Designing a minibinder against an Apea-like HEPN domain

How does a small protein settle onto a surface that is both oily and charged? This site, on an Apea-like HEPN domain-containing protein from Pseudomonadota, mixes aromatic rings with acidic and basic side chains, mostly on helices. A binder has to cover the rings while leaving the charges with water or a suitable partner.

The target sequence is: MIDNLCYEFFREFARYEYCLKVTGLRYDTKEAKANWDSYAAEVAHVFESLKSPEFLAAIDYFLKSPPKKQIVKDGILTWDTTPLEEKNIPLKIFILIRRVRNSLFHGGKFNGNWFDPERSEELMRHALTILKACGQGHPEVNKAYTDNQF

The starting binder, 69 residues long, is: SAEDERKREALRELLEARMAEVGPDDPDLQFLEMVLDSDFDVAFIIAGFYLYAKKTGNPADVEFNRRLA

Modelled complex:
Amino acid sequence: MIDNLCYEFFREFARYEYCLKVTGLRYDTKEAKANWDSYAAEVAHVFESLKSPEFLAAIDYFLKSPPKKQIVKDGILTWDTTPLEEKNIPLKIFILIRRVRNSLFHGGKFNGNWFDPERSEELMRHALTILKACGQGHPEVNKAYTDNQF
Amino acid sequence: SAEDERKREALRELLEARMAEVGPDDPDLQFLEMVLDSDFDVAFIIAGFYLYAKKTGNPADVEFNRRLA
């Protein structure tokens, strides 16, 4: 169950990231990374207007139980316990979703065992809900998503 | 860091080799290319392919997962 959800999260996150890049939501840099901050601004209307219970629950989950930032300090993997101070909700949410991507696998390794499967499942499920709702609410990203069968 | 860059480059080479193996008509080609160009860190990519190989059991996917280790 959770392994399939994790693979779905991996695949869907990569799909939306690709869609951001090909629709121009990327930094003007050599690496051309996806610009999730600009995307947050372009889908802010979704956060303001979508009233689906699933979407609202997903936002509430991230705001009340935010994932911590995993950091390396002096060669030791640890957690930054500093609260995220961002007041812009769409921006904050995409920062938190990227934390799920970056720190879901404890220690940077995955050996088939889940440290906290219920927590990880909630994070991935809610992140997917938000990614899909925002993508559907962005005409250019939605078109790129539906045009590319991965 | 220099180690992180070496790991990223090694992963790129493995992904490119896998893309050559699947060929131009395999639907996995587009997915591999997407992952190659992704902003994902190495650990997330490795975990994703581990889970895929576990799900499919396909010998080619299992072998690719072995190379990533």
């Amino acid at each position: 169950m959770i392994d399939n959800l994790c693979y779905e999260f991996f695949r869907e996150f990569a799909r939306y990231e690709y869609c951001l890049k090909v629709t121009g939501l990327r930094y003007d840099t050599k690496e051309a990374k996806a610009n999730w901050d600009s995307y947050a601004a372009e889908v802010a209307h979704v956060f303001e207007s979508l009233k689906s219970p699933e979407f609202l629950a997903a936002i509430d989950y991230f705001l009340k139980s935010p994932p911590k930032k995993q950091i390396v300090k002096d060669g030791i993997l640890t957690w930054d316990t500093t609260p995220l101070e961002e007041k812009n909700i769409p921006l904050k949410i995409f920062i938190l979703i990227r934390r799920v991507r970056n720190s879901l696998f404890h220690g940077g390794k995955f050996n088939g065992n889940w440290f906290d499967p219920e927590r990880s499942e909630e994070l991935m499920r809610h992140a997917l809900t938000i990614l899909k709702a925002c993508g559907q609410g962005h005409p250019e990203v939605n078109k790129a998503y539906t045009d590319n069968q991965f | 860091s220099a180690e992180d860059e070496r790991k990223r480059e090694a992963l790129r080479e493995l992904l490119e080799a896998r893309m050559a193996e699947v060929g131009p008509d395999d639907p996995d080609l587009q997915f591999l290319e997407m992952v190659l160009d992704s902003d994902f860190d190495v650990a997330f990519i490795i975990a994703g392919f581990y889970l895929y190989a576990k799900k499919t059991g396909n010998p080619a996917d299992v072998e690719f997962n072995r190379r990533l280790a």

All structures and binding outcomes here are computed rather than measured. The starting binder meets the target through its second and third helices and the loop between them. Each variant makes one replacement in the running best and is compared with it.

1. In which direction does p.Phe40Met, in the binder's loop, shift affinity? In neither; predicted affinity is about unchanged. The phenylalanine lies against target Phe10, Phe13, Ala14 and Arg101, and methionine keeps all of these except Arg101. An aromatic ring seems unnecessary here, but with nothing gained, the starting design remains the running best.

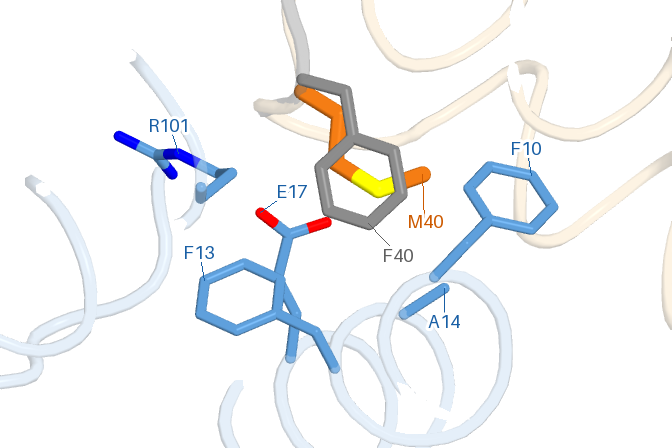
The p.Phe40Met replacement near target Phe10, Phe13, Ala14 and Arg101, with the old side chain gray, the new one orange and target residues blue. Only one of the repeated predictions is pictured each time, with dashes for its possible hydrogen bonds; the text counts only contacts that most of the models share.

2. Is p.Phe31Glu, in the binder's second helix, an upgrade over the running best? No, it is a predicted downgrade. Phe31 rests on target Phe10 and Arg11, whereas the glutamate variant cannot be placed on the target with confidence, so there are no new contacts to read. An acid might seem a natural partner for Arg11, but the cost of taking a charge out of water beside Phe10 may outweigh that attraction. Phe31 stays.

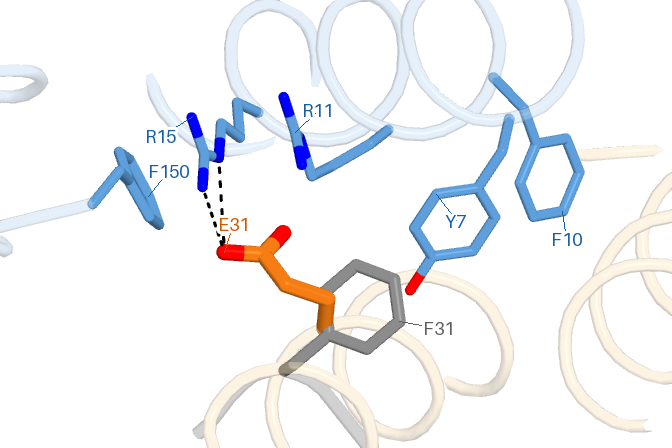
The p.Phe31Glu replacement beside target Phe10, Arg11 and Arg15.

3. Can p.Ser38Asp, in the binder's loop, be regarded as beneficial? Yes, the predicted benefit is large. Serine only grazes target Glu17 and Lys21, while aspartate forms a salt bridge with Lys21. The whole binder also shifts. Its Asp28 gains packing and a hydrogen bond with target Tyr7 and a salt bridge with Arg11, while its Gln30 leaves target Phe150 and its Met34 leaves Ala14 and Arg15. The gain may therefore owe as much to the new seating as to the charge pair at Lys21. This variant becomes the running best.

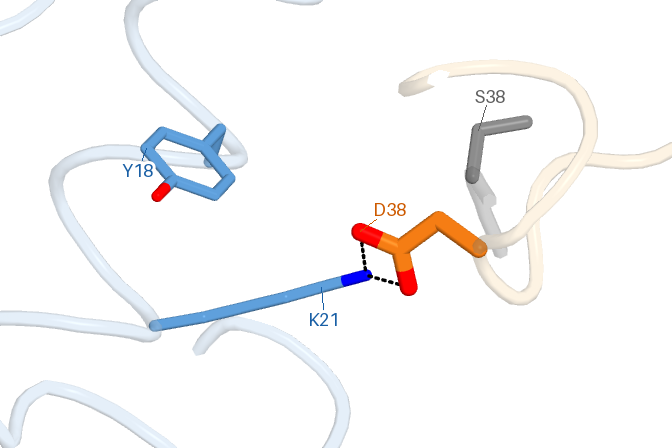
The p.Ser38Asp replacement near target Tyr18 and Lys21, with the old binder laid onto the new pose.

4. Is p.Ala43Ser, in the binder's third helix, a neutral change? No, it is predicted to weaken binding. Alanine just brushes target Phe105, and serine brushes both Phe105 and His106. Serine generally favors a helix less than alanine does, but these faint contacts do not explain the loss. Ala43 is kept.

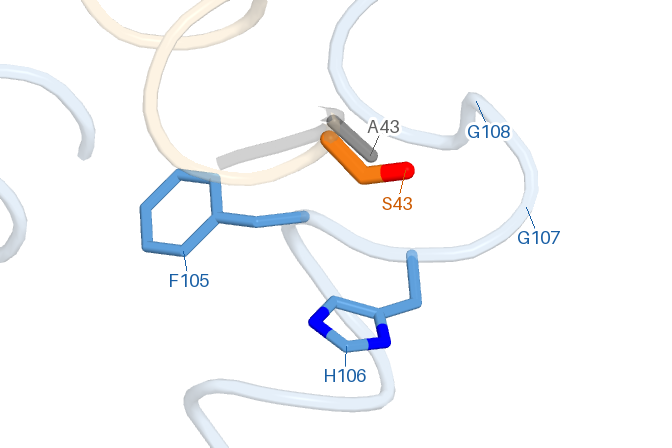
The p.Ala43Ser replacement next to target Phe105 and His106.

5. Which way does p.Met34Thr, in the second helix, move affinity? Downward; predicted affinity drops sharply. Methionine packs against target Tyr18 and Phe150, but threonine reaches only Phe150. The binder also loses the salt bridge from its Asp28 to target Arg11 and the contact of its Phe31 with target Arg15. A long, flexible, nonpolar chain probably spans the two rings in a way that short, branched threonine cannot. Met34 stays.

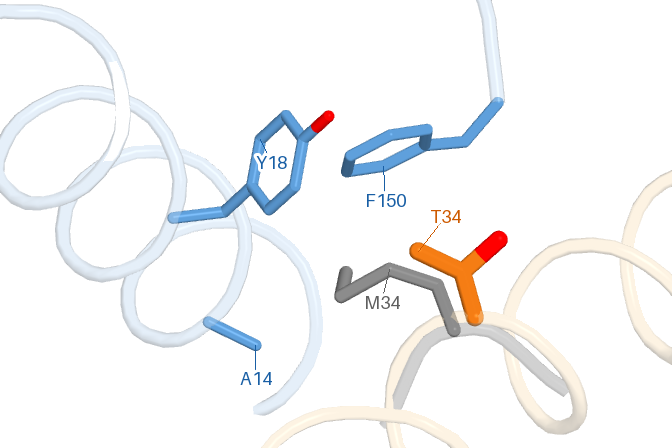
The p.Met34Thr replacement among target Ala14, Tyr18 and Phe150.

6. Does p.Phe31Tyr improve on the running best? No, it is a large downgrade in predicted binding. In the current pose, Phe31 touches target Phe10, Arg11, Ala14, Arg15 and Phe150. Tyrosine keeps the arginines and Phe150 but loses Phe10 and Ala14. The added hydroxyl makes the side chain longer and more polar, which plausibly keeps it from settling on that nonpolar surface. The replacement is dropped.

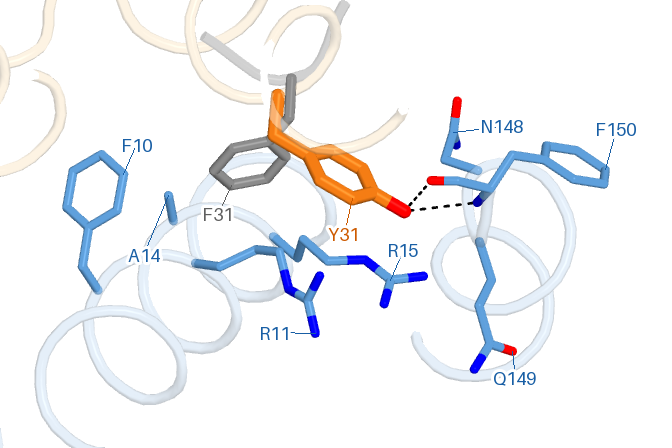
The p.Phe31Tyr replacement with target Phe10, Arg11, Ala14, Arg15 and Phe150.

7. Does p.Tyr50Ile, in the third helix, help the binder engage the target? No, it is predicted to be inconsequential. Tyrosine lies along target Phe110, Asn111 and Gly112 and hydrogen-bonds to the Asn111 backbone, while isoleucine keeps only Phe110. Nearby, binder Leu51 picks up target Phe105, and binder Lys54 gains a hydrogen bond to the target's Phe110 backbone but stops packing against Asp3. The gains and losses may simply cancel. Tyr50 remains.

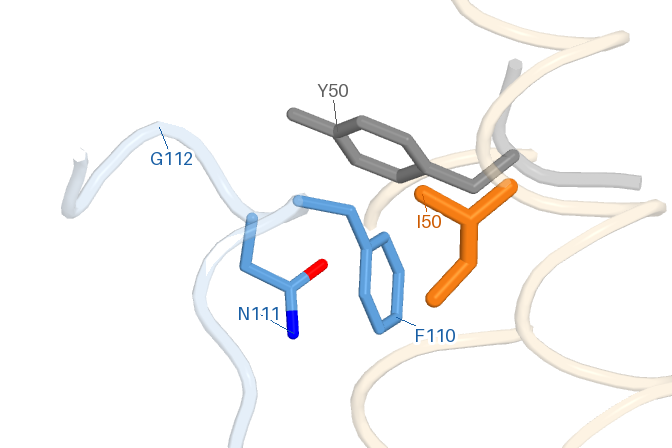
The p.Tyr50Ile replacement alongside target Phe110, Asn111 and Gly112.

8. Is p.Phe31Leu neutral as far as binding goes? No, it is predicted to be strongly beneficial. Leucine keeps target Phe10, Arg11 and Phe150 and gives up Ala14 and Arg15, while binder Met34 regains its contact with target Ala14. A smaller side chain that is still entirely nonpolar seems to let the helix fit better and make room for its neighbor. Touching more residues, then, need not mean fitting better. The running best now carries both Leu31 and Asp38.

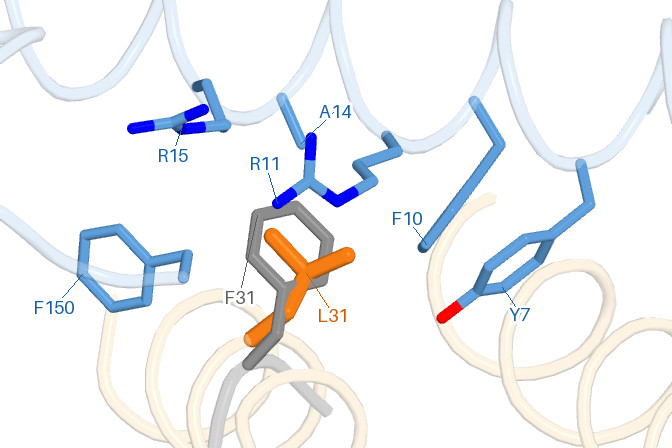
The p.Phe31Leu replacement amid target Phe10, Arg11, Ala14, Arg15 and Phe150.

9. In which direction does p.Phe44Ser, in the third helix, shift affinity? Downward, and by a wide margin in the prediction. Phe44 nestles among target Phe10, Phe13, Ala14, Arg101 and Phe105. Serine makes only glancing contact with Phe10, Arg101, Phe105 and His106. Swapping a large ring for a small polar group presumably leaves a hollow in the middle of the aromatic cluster. Phe44 is retained.

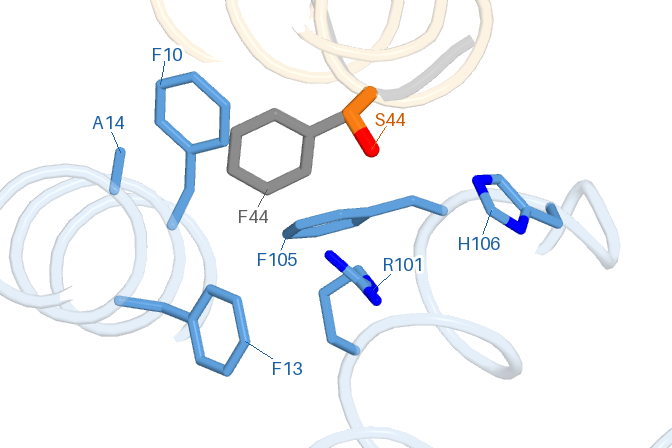
The p.Phe44Ser replacement facing target Phe10, Phe13, Arg101 and Phe105.

10. Is p.Ala43Ser an upgrade now that the binder carries Leu31? No, it is predicted to be a sideways move. Alanine and serine both rest against target His106, so either small side chain appears to serve in this setting. The same replacement was unfavorable earlier, which suggests that its effect depends on the rest of the design. Ala43 stays.

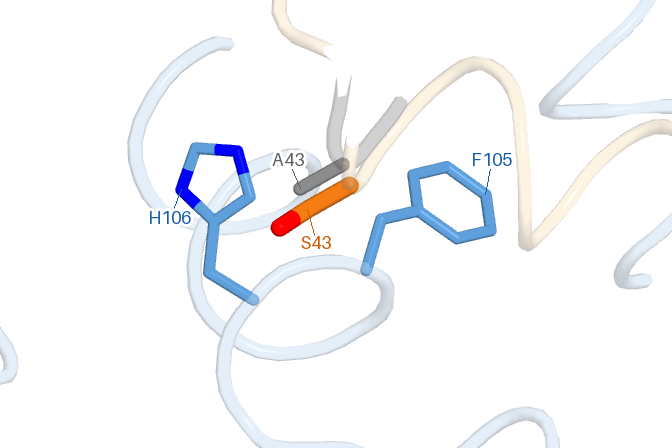
The p.Ala43Ser replacement by target Phe105 and His106.

11. Can p.Asp38Ser, which restores the original loop residue, be regarded as beneficial? No, the predicted effect is negligible. In the running best, Asp38 only skims target Tyr18 and Lys21 and no longer forms its salt bridge, and serine likewise skims Lys21. With Leu31 present, the binder apparently does not depend on the aspartate that helped so much before. Asp38 is nevertheless carried forward, since serine offers no improvement.

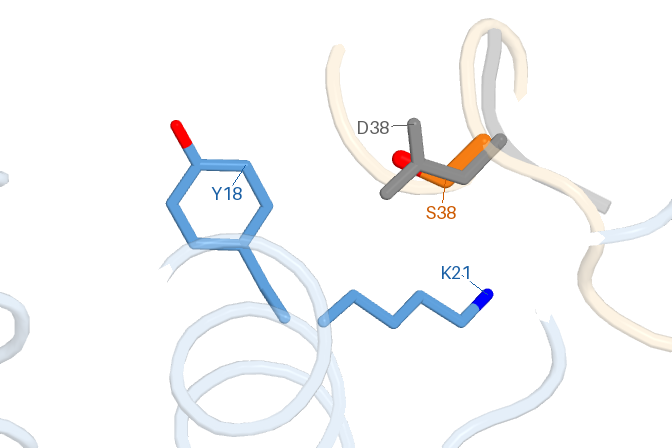
The p.Asp38Ser replacement near target Tyr18 and Lys21.

12. Is p.Asp38Gly a neutral change? Yes, it is predicted to be neutral. Glycine gives up the faint contacts with target Tyr18 and Lys21 and makes no lasting ones of its own. Elsewhere, binder Ala43 takes over from Ala47 against target Phe105, and binder Tyr50 leaves target Asn111. Even removing the side chain has little effect, which supports the view that position 38 now contributes little. The running best is unchanged.

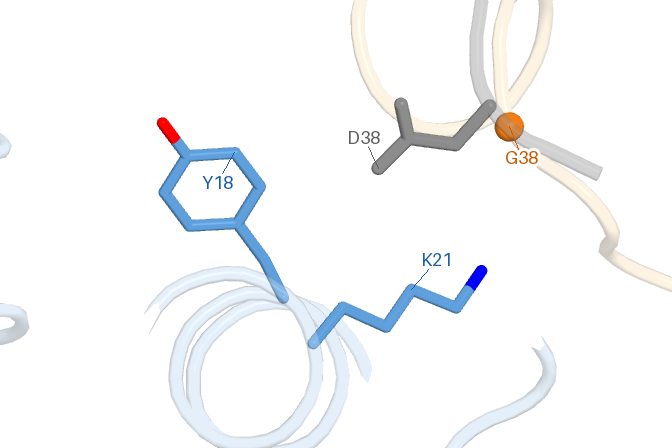
The p.Asp38Gly replacement near target Tyr18 and Lys21.

13. Which way does p.Leu31Asn move affinity? Downward; a steep fall is predicted. Leucine packs against target Phe10, Arg11 and Phe150, whereas asparagine only brushes these and Arg15. Binder Tyr50 also loses target Asn111. Asparagine is close to leucine in size and shape, so its polar amide is the likely problem, in keeping with the results for glutamate and tyrosine. Leu31 stays.

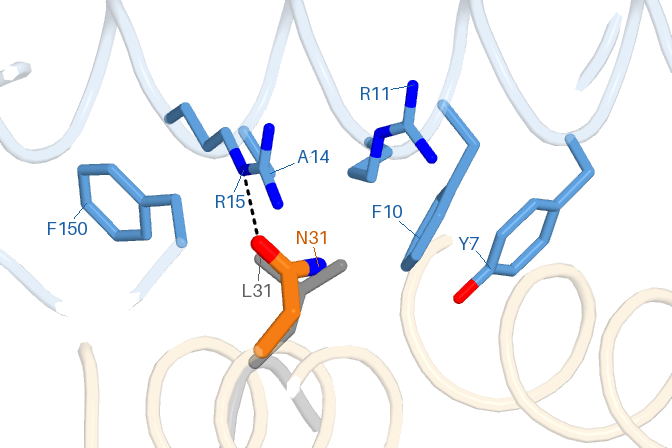
The p.Leu31Asn replacement with target Phe10, Arg11, Arg15 and Phe150.

14. Is p.Val62Ala, in the binder's fourth helix, an upgrade? No, the prediction puts it level with the running best. Neither valine nor alanine makes sustained contact with the target, so little change would be expected. Binder Lys54 does stop packing against target Asp3, without evident cost. Val62 is kept.

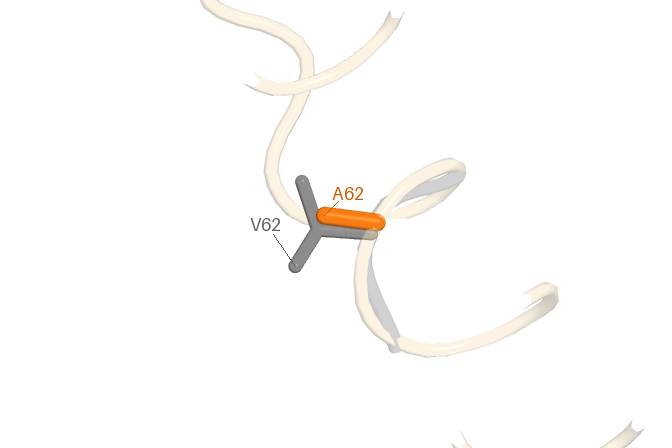
The p.Val62Ala replacement, with no target residue close enough to be drawn.

15. Does p.Lys55Trp, in the third helix, benefit engagement of the target? No, it is predicted to be highly detrimental. Lysine lies against target Tyr7, while the tryptophan variant has no dependable placement on the target. Two rings might be expected to stack, but the broad, rigid indole may be too bulky here. Without a reliable structure, that explanation is tentative. Lys55 remains.

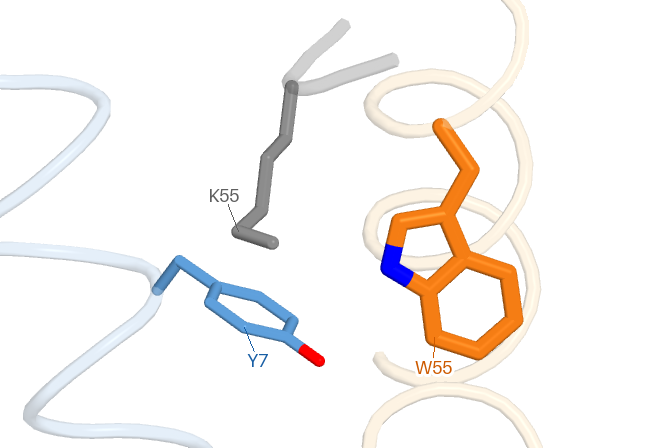
The p.Lys55Trp replacement by target Tyr7, with the variant laid onto the earlier design's pose.

16. Is p.Lys55Ile neutral for binding? Yes, it is computed to be about neutral. Isoleucine keeps the contact with target Tyr7 and adds Asp3 and Asn4. Binder Ala43, Ala47 and Tyr52 gain contacts with target Phe105, Leu104 and Tyr7, respectively, while binder Tyr50 loses target Asn111. The positive charge thus seems dispensable, which points to size or shape as the trouble with tryptophan. The extra contacts bring no clear advantage, and Lys55 stays.

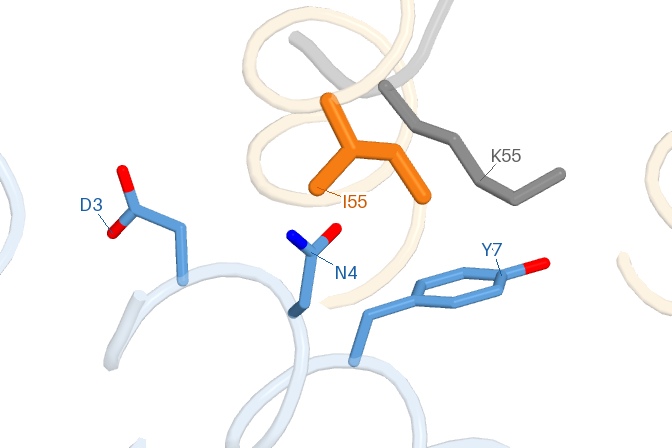
The p.Lys55Ile replacement beside target Asp3, Asn4 and Tyr7.

17. In which direction does p.Phe40Asp, in the loop, shift affinity? In neither; predicted affinity holds about steady. Phe40 now lies against target Ala14 and Glu17, and aspartate trades these for a salt bridge with target Lys33. Binder Asp39 and Asp41 both pair with target Arg101, although Asp39 also comes near the like charge of target Glu17. Meanwhile, binder Phe44 and Ala47 lose target Phe105, and binder Tyr50 loses target Asn111. The new charge pairs seem to offset the lost packing and no more, so Phe40 is kept.

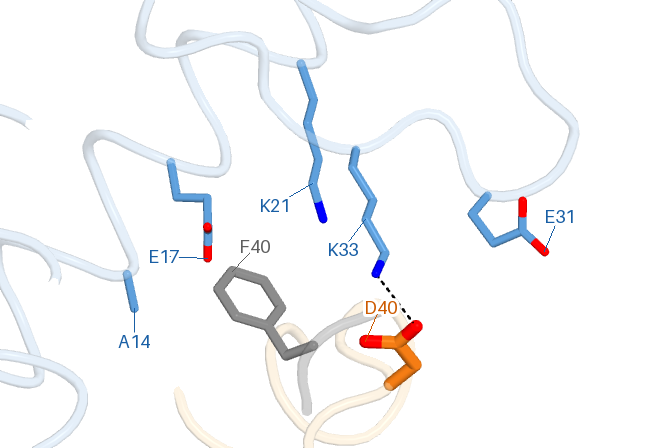
The p.Phe40Asp replacement among target Ala14, Glu17, Lys21 and Lys33.

The best design overall is variant 8, which carries p.Phe31Leu and p.Ser38Asp. It is predicted to bind far better than the starting design, and its interface is modelled with confidence.

Its sequence is: SAEDERKREALRELLEARMAEVGPDDPDLQLLEMVLDDDFDVAFIIAGFYLYAKKTGNPADVEFNRRLA

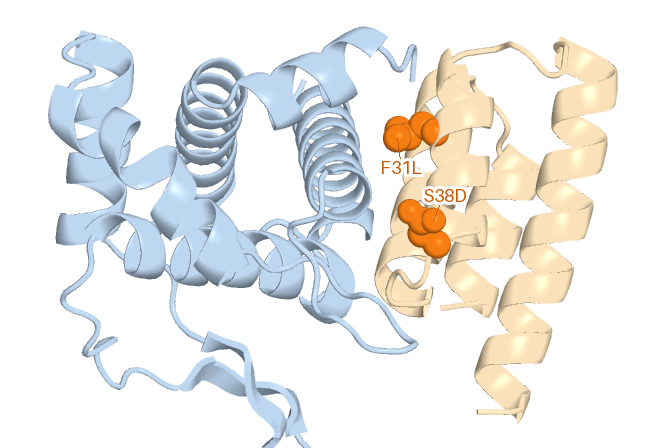
The whole final complex, with the target pale blue, the binder pale orange and the side chains that differ from the start as orange spheres.

What, then, does this target want from a binder? The predictions favor a nonpolar core at binder positions 31, 34 and 44. Position 31 does best with compact, nonpolar leucine against target Phe10, Arg11 and Phe150. Position 34 suits a long chain such as methionine, reaching target Ala14, Tyr18 and Phe150. Position 44 suits a large ring among target Phe10, Phe13 and Phe105. Around this core, binder Asp28 hydrogen-bonds to target Tyr7, Ala47 and Tyr50 cover target Phe110, and Lys54 pairs with target Asp3, though of these four only position 50 is varied.

The predictions are more forgiving at binder positions 40, 50 and 62. Aspartate at 38 helps in the starting design but appears optional once Leu31 is present, and alanine is the safer choice at 43. They disfavor polar or charged groups at 31, short polar side chains at 34 and 44, and tryptophan at 55. Above all, they favor a close nonpolar fit around the target's aromatic rings over simply adding contacts or salt bridges.